User: The target is a PaaD-like protein (DUF59) involved in Fe-S cluster assembly, from Methanosarcinaceae.

Target sequence: MRGDGTIVTKEEVIEVLKTCYDPEIPINIIDLGLVYGVEVERDRVQIKMTLTMPGCPMGELIIENVKRKVEAIEGVKEAKIELVWDPPWTPERISEEAMKRITK

Starting antibody Fv, with heavy (HC) and light (LC) chains each numbered sequentially: VH: EVQLVQSGAEVKKPGESLKISCKGSGYKVTRYWIGWVRQMPGKGLEWMGMILMLLSIIRYSPSFQGQVTISADKSITTAYLQWSSLKASDTAMYYCARDPNQLPPGSTAPWGQGTLVTVSS VL: DIVMTQTPLSSPVTLGQPASISCRSSQSLQQSDGSTFLSWLQQRPGQPPRLLIYKASNRASGVPDRFSGSGAGTDFTLKISRVEAEDVGVYYCMQSYEMPYTFGGGTKVEIK

The two are predicted to dock like this:
């Protein structure tokens, strides 16, 4: 933890988000390009993210898992997930490394 | 030009199998959802399901789950709709269409020209 | 499943006059960020459907500006400011807010 009053860092949150996966795609949500932003204010984390499409039943599972894992970080009291659809997610947002693995 | 081109009309008997195709061109076809829509004679539109070729993600309407198979060959940017055993009630026009949810401003989502499937005893 | 209800079922219109088509959904089509997943389609006689409007009010490329979409939540309207002969056909609303996507029953626009 940084020596700035023991608050969680954006980098720590991002590392936890890399452990969150789409249940049907073996690519974490950071590499899949679903996370549009992370903001940390003391003990509160706000995550702006999207899904590969609206209305997917698996989307609720992803959101619940993200909230649970981020709130499990020491020093985090609350994680708020803001689900956004503009700009829409496209595969262009997939990381270069992950794209290489799925492109033959 | 951005387009979806479907395979030609089919005349079949009950119990036969069928696989129809939808080939996309003019855009990065594998990176956008393509849906299948049924229109029974004289009726409205019914969404059957959709596929994202690049990631091999397929979603079905509950009404069509287990009734049809959606698939693709991403190397030729082609989606498929197939039946293992056709029924007379499968007689309809079948369309493929690009999903509008990913559209940026000032764009469009094409529909295929349709494939008429006729199943008669 | 979200039920989409269109009115009227048939809209005979004099050439050059406006037409207005209503679509109502059984639940809100608006996401928390304000995005609204409602589309309008045109099907001319003997032709495939064609996208006119997406996300409630965005006119698709190549669609004349006499077509406009409006509405939010559960109530949506497609307007044709001056009906032309080529506008004859059936118009459908479609929700893509949640699976399965569902369509309205259609509105037939015809010249009287």
């Amino acid at each position: 933890m940084r020596g700035d009053g023991t608050i969680v860092t954006k980098e720590e949150v991002i590392e936890v988000l890399k452990t969150c996966y789409d249940p049907e795609i073996p690519i974490n949500i950071i590499d899949l390009g679903l996370v549009y932003g992370v903001e940390v204010e003391r003990d509160r984390v706000q995550i702006k993210m999207t899904l590969t499409m609206p209305g997917c039943p698996m989307g609720e599972l992803i959101i619940e898992n993200v909230k649970r894992k981020v709130e499990a970080i020491e020093g985090v009291k609350e994680a708020k997930i803001e689900l956004v659809w503009d700009p829409p997610w496209t595969p262009e947002r997939i990381s270069e490394e992950a794209m290489k693995r799925i492109t033959k | 030009e951005v387009q979806l081109v479907q395979s030609g009309a089919e005349v079949k008997k009950p119990g036969e199998s069928l696989k129809i195709s939808c080939k996309g061109s003019g855009y990065k076809v594998t990176r956008y959802w393509i849906g299948w829509v049924r229109q029974m004679p004289g009726k409205g539109l019914e969404w059957m399901g959709m596929i994202l070729m690049l990631l091999s993600i397929i979603r079905y309407s509950p009404s069509f789950q287990g009734q049809v198979t959606i698939s693709a060959d991403k190397s030729i940017t082609t989606a498929y709709l197939q039946w293992s055993s056709l029924k007379a009630s499968d007689t309809a026009m079948y369309y493929c269409a690009r999903d509008p949810n990913q559209l940026p401003p000032g764009s469009t989502a094409p529909w295929g020209q349709g494939t008429l499937v006729t199943v008669s005893s | 499943d979200i039920v989409m209800t269109q009115t009227p079922l048939s809209s005979p219109v004099t050439l050059g006059q406006p037409a207005s088509i209503s679509c109502r959904s059984s639940q809100s089509l608006q996401q928390s960020d304000g995005s609204t997943f409602l589309s309008w389609l045109q099907q001319r006689p003997g032709q495939p459907p064609r996208l006119l409007i997406y996300k409630a009010s965005n006119r698709a490329s190549g669609v004349p500006d006499r077509f406009s979409g409006s509405g939010a939540g559960t109530d949506f309207t497609l307007k044709i400011s001056r009906v032309e002969a080529e506008d004859v056909g059936v118009y459908y609303c479609m929700q893509s807010y949640e699976m399965p996507y569902t369509f309205g029953g259609g509105t037939k626009v015809e010249i009287k």

Reply: All structures and outcomes here are a model's predictions, plausible but unconfirmed by measurement.

User: The first trial is LC D33→F, in CDR-L1. What happens?

Reply: Predicted affinity falls sharply relative to the parent, meaning the best design so far. The aspartate lies against target V84 and W85 and hydrogen-bonds to the W85 backbone. A phenyl ring cannot make that bond and may be too bulky, though the variant has no reliable pose in which to check this.

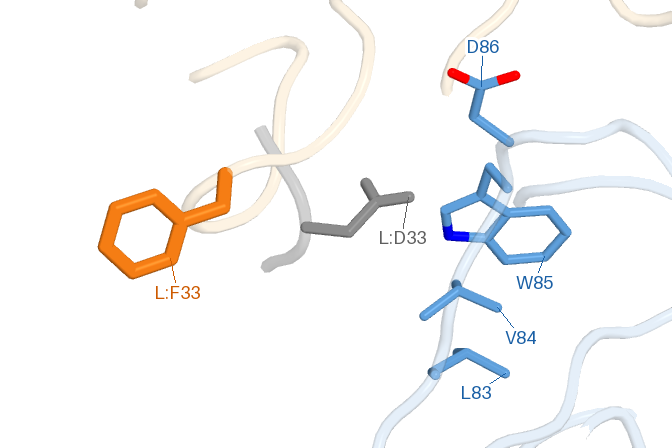
LC D33→F laid onto the parent's pose, with the old side chain gray, the new one orange and target L83, V84, W85 and D86 blue. Here and below, any dashes link polar atoms that lie close in one sampled model; the text goes by what most predictions agree on, which may be fewer bonds.

User: And LC D33→I?

Reply: Predicted affinity is lower, though less drastically. Isoleucine finds no lasting contact. Its loop neighbours gain hydrogen bonds, but HC K28 loses its salt bridge to target E92 and HC N101 leaves target P54. Both trials suggest that this position needs a polar partner for the target backbone.

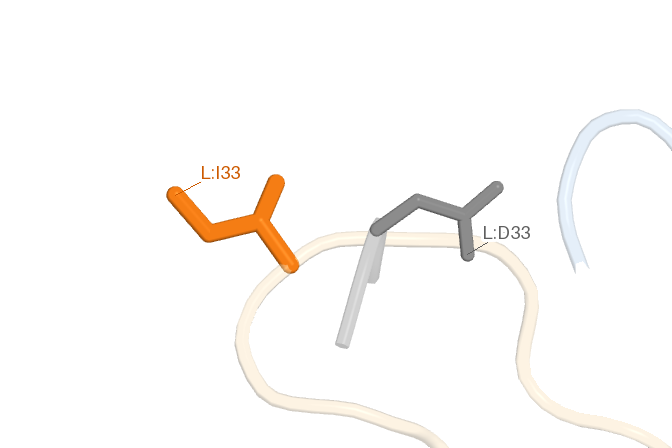
LC D33→I, with the parent laid onto the variant's pose.

User: What about LC Q31→V, in the same loop?

Reply: It is predicted to be severely damaging. Glutamine both hydrogen-bonds to target W85 and rests against it. Valine leaves the binding pose uncertain, perhaps because a short, nonpolar side chain offers neither the reach nor the bond.

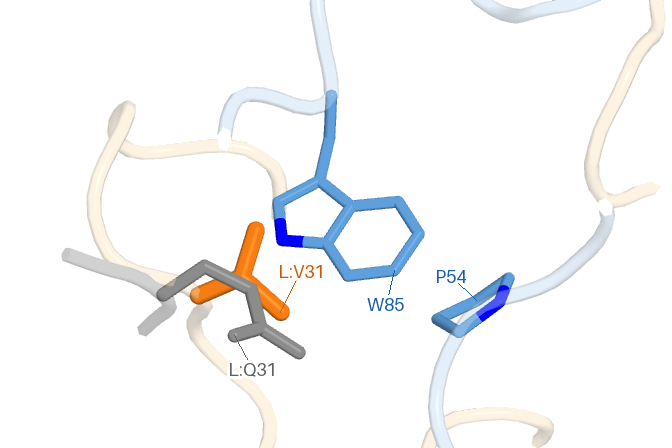
LC Q31→V beside target P54 and W85.

User: How does LC F37→Y fare?

Reply: Predicted affinity decreases steeply. This CDR-L1 phenylalanine sits against target P54 and W85. Tyrosine adds only a hydroxyl, yet no dependable pose emerges, so there may be no room or bonding partner for that group.

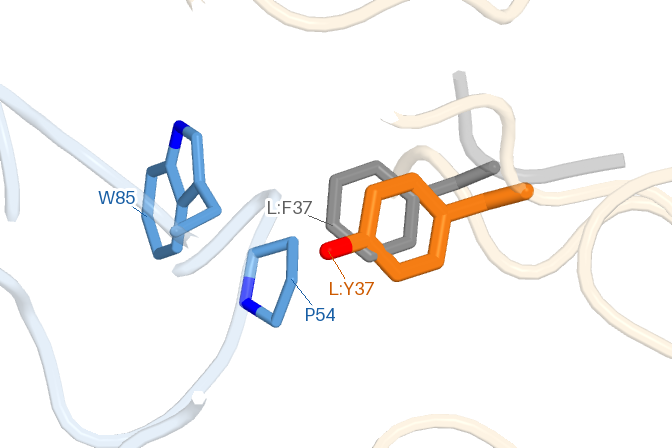
LC F37→Y with target P54 and W85.

User: What does HC L54→T do in CDR-H2?

Reply: It is predicted to be tolerated, without a gain, so the parent keeps leucine. Leucine touches target P91, M99 and I102, while the smaller threonine reaches only P91. The other two contacts apparently add little from this position.

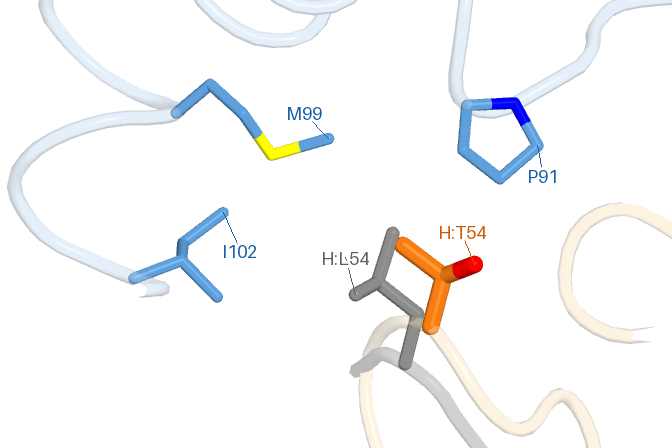
HC L54→T near target P91, M99 and I102.

User: What if HC L103→G is combined with LC F37→Y?

Reply: Predicted affinity is far lower, and the complex cannot be modelled with confidence. HC L103, in CDR-H3, has no stable target contact to lose. The tyrosine alone is already very damaging, so it could account for the result, and the glycine does not rescue it.

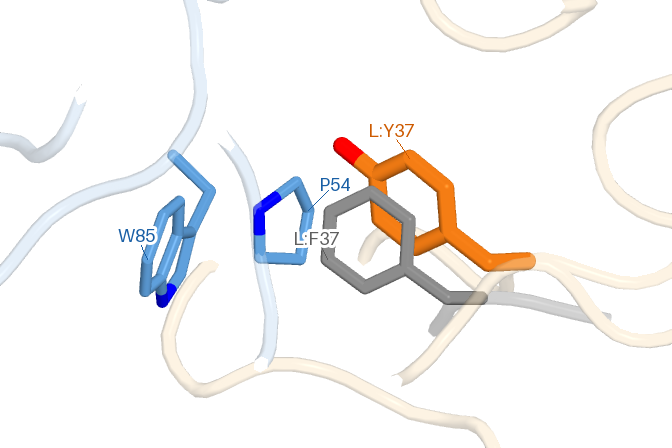
LC F37→Y, one of the paired replacements, by target P54 and W85.

User: And HC Y32→W together with LC F37→V?

Reply: The pair is predicted to be damaging. In CDR-H1, tryptophan preserves the contact with target T90. Valine still meets target P54 but no longer W85, and new hydrogen bonds elsewhere do not compensate. Losing the aromatic contact is a plausible cause, although neither replacement is tested alone.

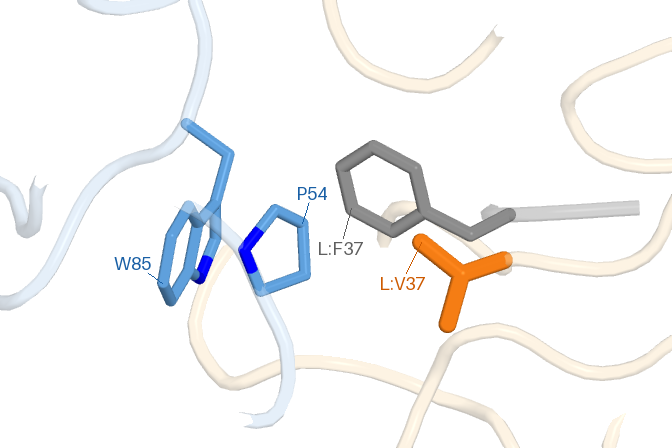
LC F37→V next to target P54 and W85.

User: What comes of HC R31→A with LC Q31→L?

Reply: Predicted affinity falls a long way, and no trustworthy pose remains. The CDR-H1 arginine lies along target P91 and E92 and forms a salt bridge with the latter. Alanine lacks its length and charge, while leucine cannot reproduce glutamine's hydrogen bond to target W85. Their shares of the damage cannot be separated.

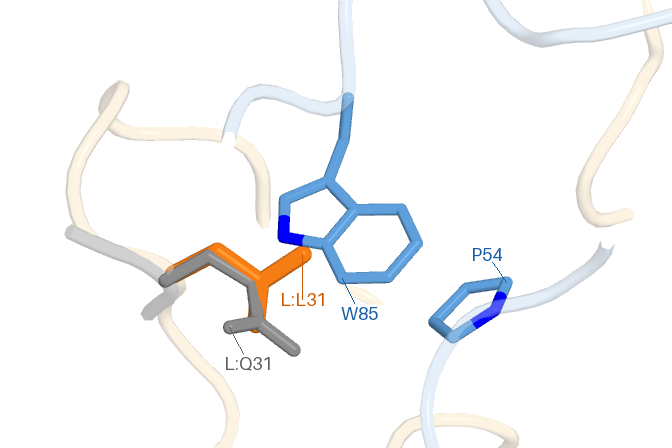
LC Q31→L alongside target P54 and W85.

User: How about LC K55→F, in CDR-L2?

Reply: It is predicted to be highly damaging. Lysine only grazes target W85 and P88, and the variant cannot be placed reliably. Such faint contacts do not explain so large an effect.

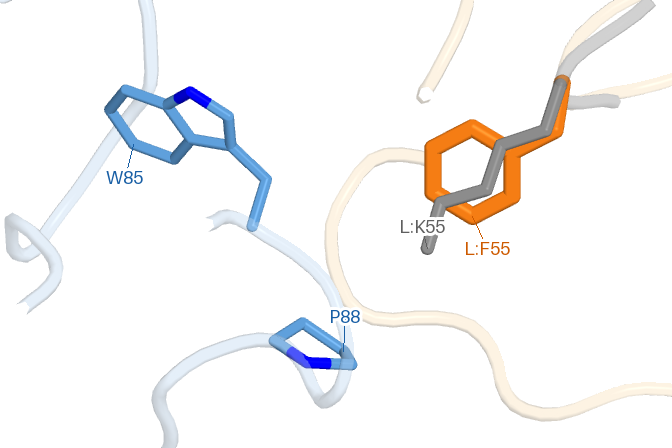
LC K55→F near target W85 and P88.

User: What does HC R31→Y do?

Reply: Predicted affinity rises, and this variant becomes the parent. Tyrosine keeps the packing against target P91 and E92 while giving up the salt bridge. Aromatic rings often stack well on proline, which may matter more here than charge, especially as HC K28 also pairs with target E92.

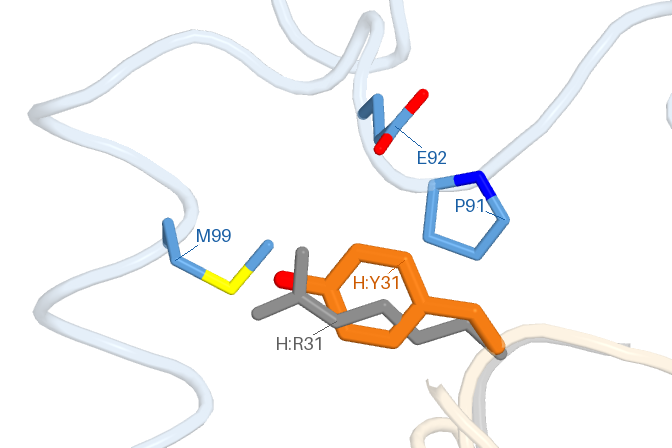
HC R31→Y with target P91, E92 and M99.

User: And HC W33→Y, further along CDR-H1?

Reply: This is predicted to be advantageous and is carried forward. Either ring rests on target M53. Elsewhere, HC L55 gains contact with target W89, while LC S35 loses contact with target W85. The smaller ring may let the heavy chain settle more snugly.

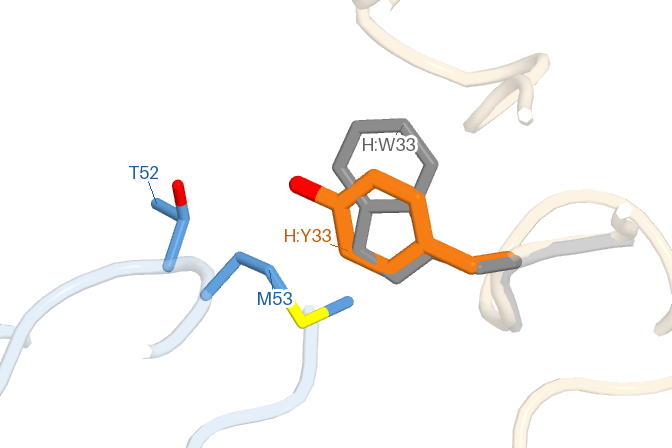
HC W33→Y beside target T52 and M53.

User: What happens with LC Q31→Y plus LC S96→G?

Reply: Predicted affinity increases, so both enter the parent. Tyrosine stays against target W85, adds target L83, and hydrogen-bonds to the target G55 backbone instead of W85. LC position 96, in CDR-L3, only brushes target P54 before and after.

Nearby, LC M99 gains a backbone hydrogen bond with target G55 and LC S35 returns to target W85, while LC S32 and D33 each give up a contact. The tyrosine makes the more visible change, but glycine could help CDR-L3 adjust, so the credit belongs to the pair.

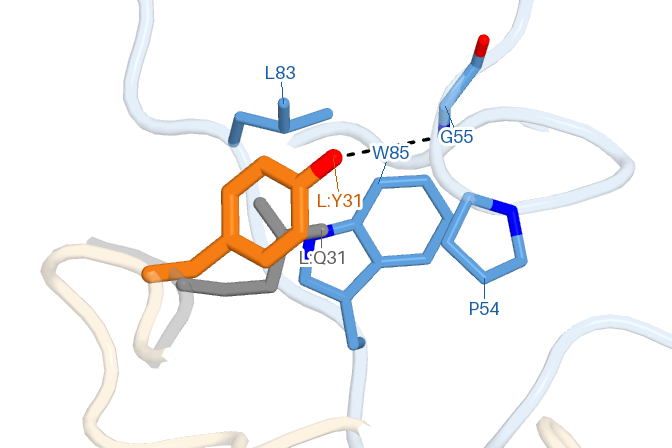
LC Q31→Y among target P54, G55, L83 and W85.

User: What about LC Y97→R, in CDR-L3?

Reply: Predicted affinity is essentially unchanged, and the parent stands. Both residues bond to target G55 backbone to backbone, which probably explains why such different side chains serve equally well.

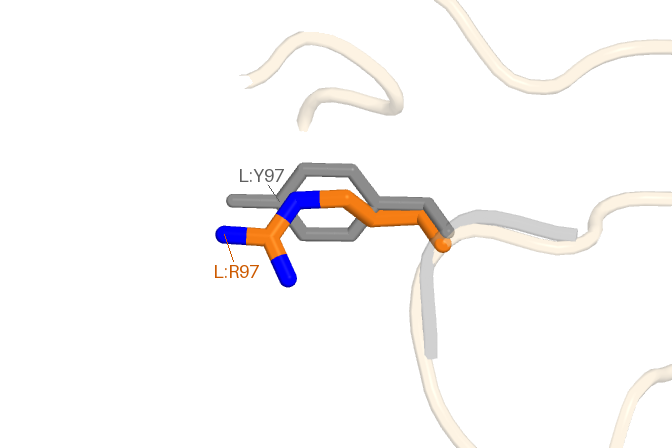
The old and new side chains of LC Y97→R.

User: And LC Y101→K, in that loop too?

Reply: The replacement is predicted to be tolerated, but brings no advantage and is not kept. Tyrosine hydrogen-bonds to the target P54 backbone, whereas lysine merely skims target M53. LC M99 also loses its contacts with target G55, and HC N101 picks up target M53. The contacts do not show why these losses cost so little.

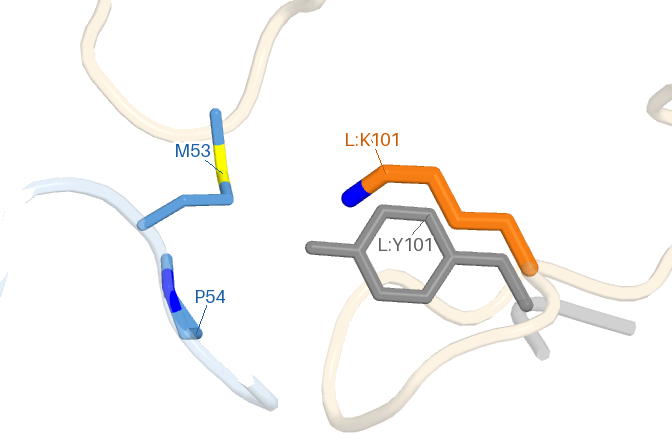
LC Y101→K by target M53 and P54.

User: How does LC Y31→L compare with the parent?

Reply: Predicted affinity is lower, so tyrosine stays. Leucine touches target P54 and W85 but loses target L83 and the bond to G55, and new bonds from LC S32 and D33 do not make up the difference. With LC G96 held constant, this supports a role for the tyrosine itself. Across the variants here, side chains that both pack and hydrogen-bond seem preferred.

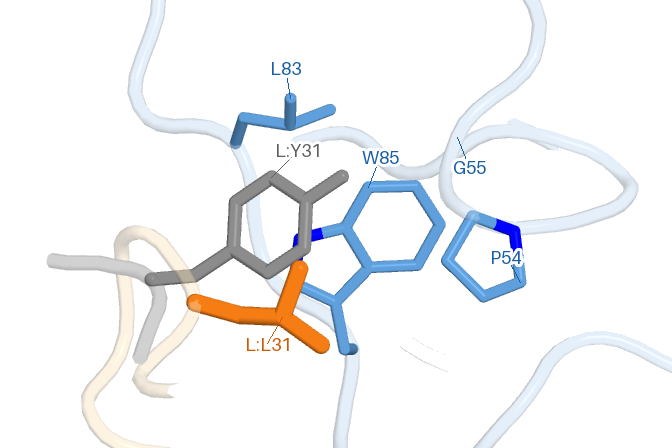
LC Y31→L with target P54, G55, L83 and W85.

User: What is the effect of HC L55→V, in CDR-H2?

Reply: Predicted affinity decreases, and leucine is retained. It spans target W89, I94 and I102, while valine reaches only I102. Despite new contacts from other HC residues, the shorter side chain probably leaves this hydrophobic patch underfilled.

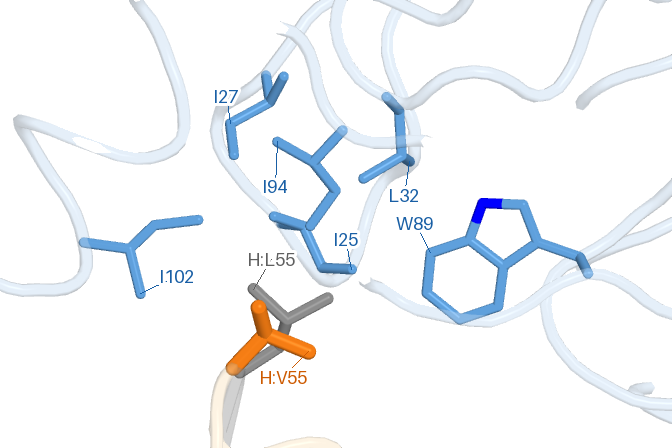
HC L55→V amid target I25, I27, L32, W89, I94 and I102.

User: Which design is best overall?

Reply: The one carrying HC R31→Y, HC W33→Y, LC Q31→Y and LC S96→G. Its predicted affinity is far higher than the starting design's, and its interface is modelled with confidence.

Its sequence is: VH: EVQLVQSGAEVKKPGESLKISCKGSGYKVTYYYIGWVRQMPGKGLEWMGMILMLLSIIRYSPSFQGQVTISADKSITTAYLQWSSLKASDTAMYYCARDPNQLPPGSTAPWGQGTLVTVSS VL: DIVMTQTPLSSPVTLGQPASISCRSSQSLQYSDGSTFLSWLQQRPGQPPRLLIYKASNRASGVPDRFSGSGAGTDFTLKISRVEAEDVGVYYCMQGYEMPYTFGGGTKVEIK

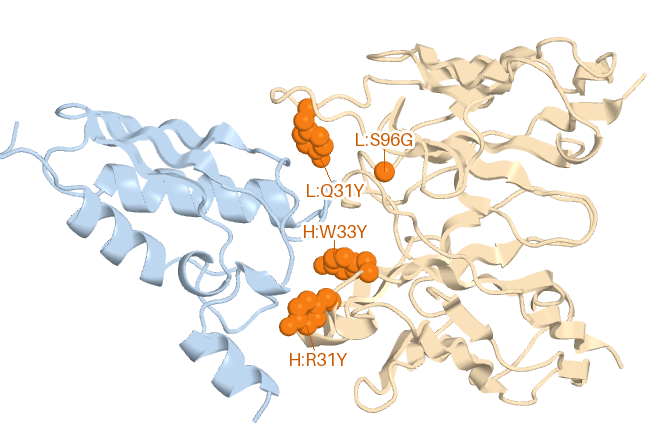
The whole final complex, with the target pale blue, the binder pale orange and side chains that differ from the start as orange spheres.

User: So what does this target want from a binder?

Reply: The site is mostly loops, and the predictions favor packing on their side chains while hydrogen-bonding to their backbone. CDR-L1, around target P54, G55 and W85, is especially sensitive. It does best with tyrosine at LC 31, aspartate at LC 33 and phenylalanine at LC 37.

On the heavy chain, they favor tyrosine at HC 31 against target P91 and E92, tyrosine at HC 33 against target T52 and M53, and leucine's reach at HC 55 toward target W89, I94 and I102. HC 54, LC 97 and LC 101 each accept the one alternative tried.

The predictions argue against aliphatic residues at LC 31, hydrophobic ones at LC 33, an added hydroxyl at LC 37, phenylalanine at LC 55 and a shorter side chain at HC 55.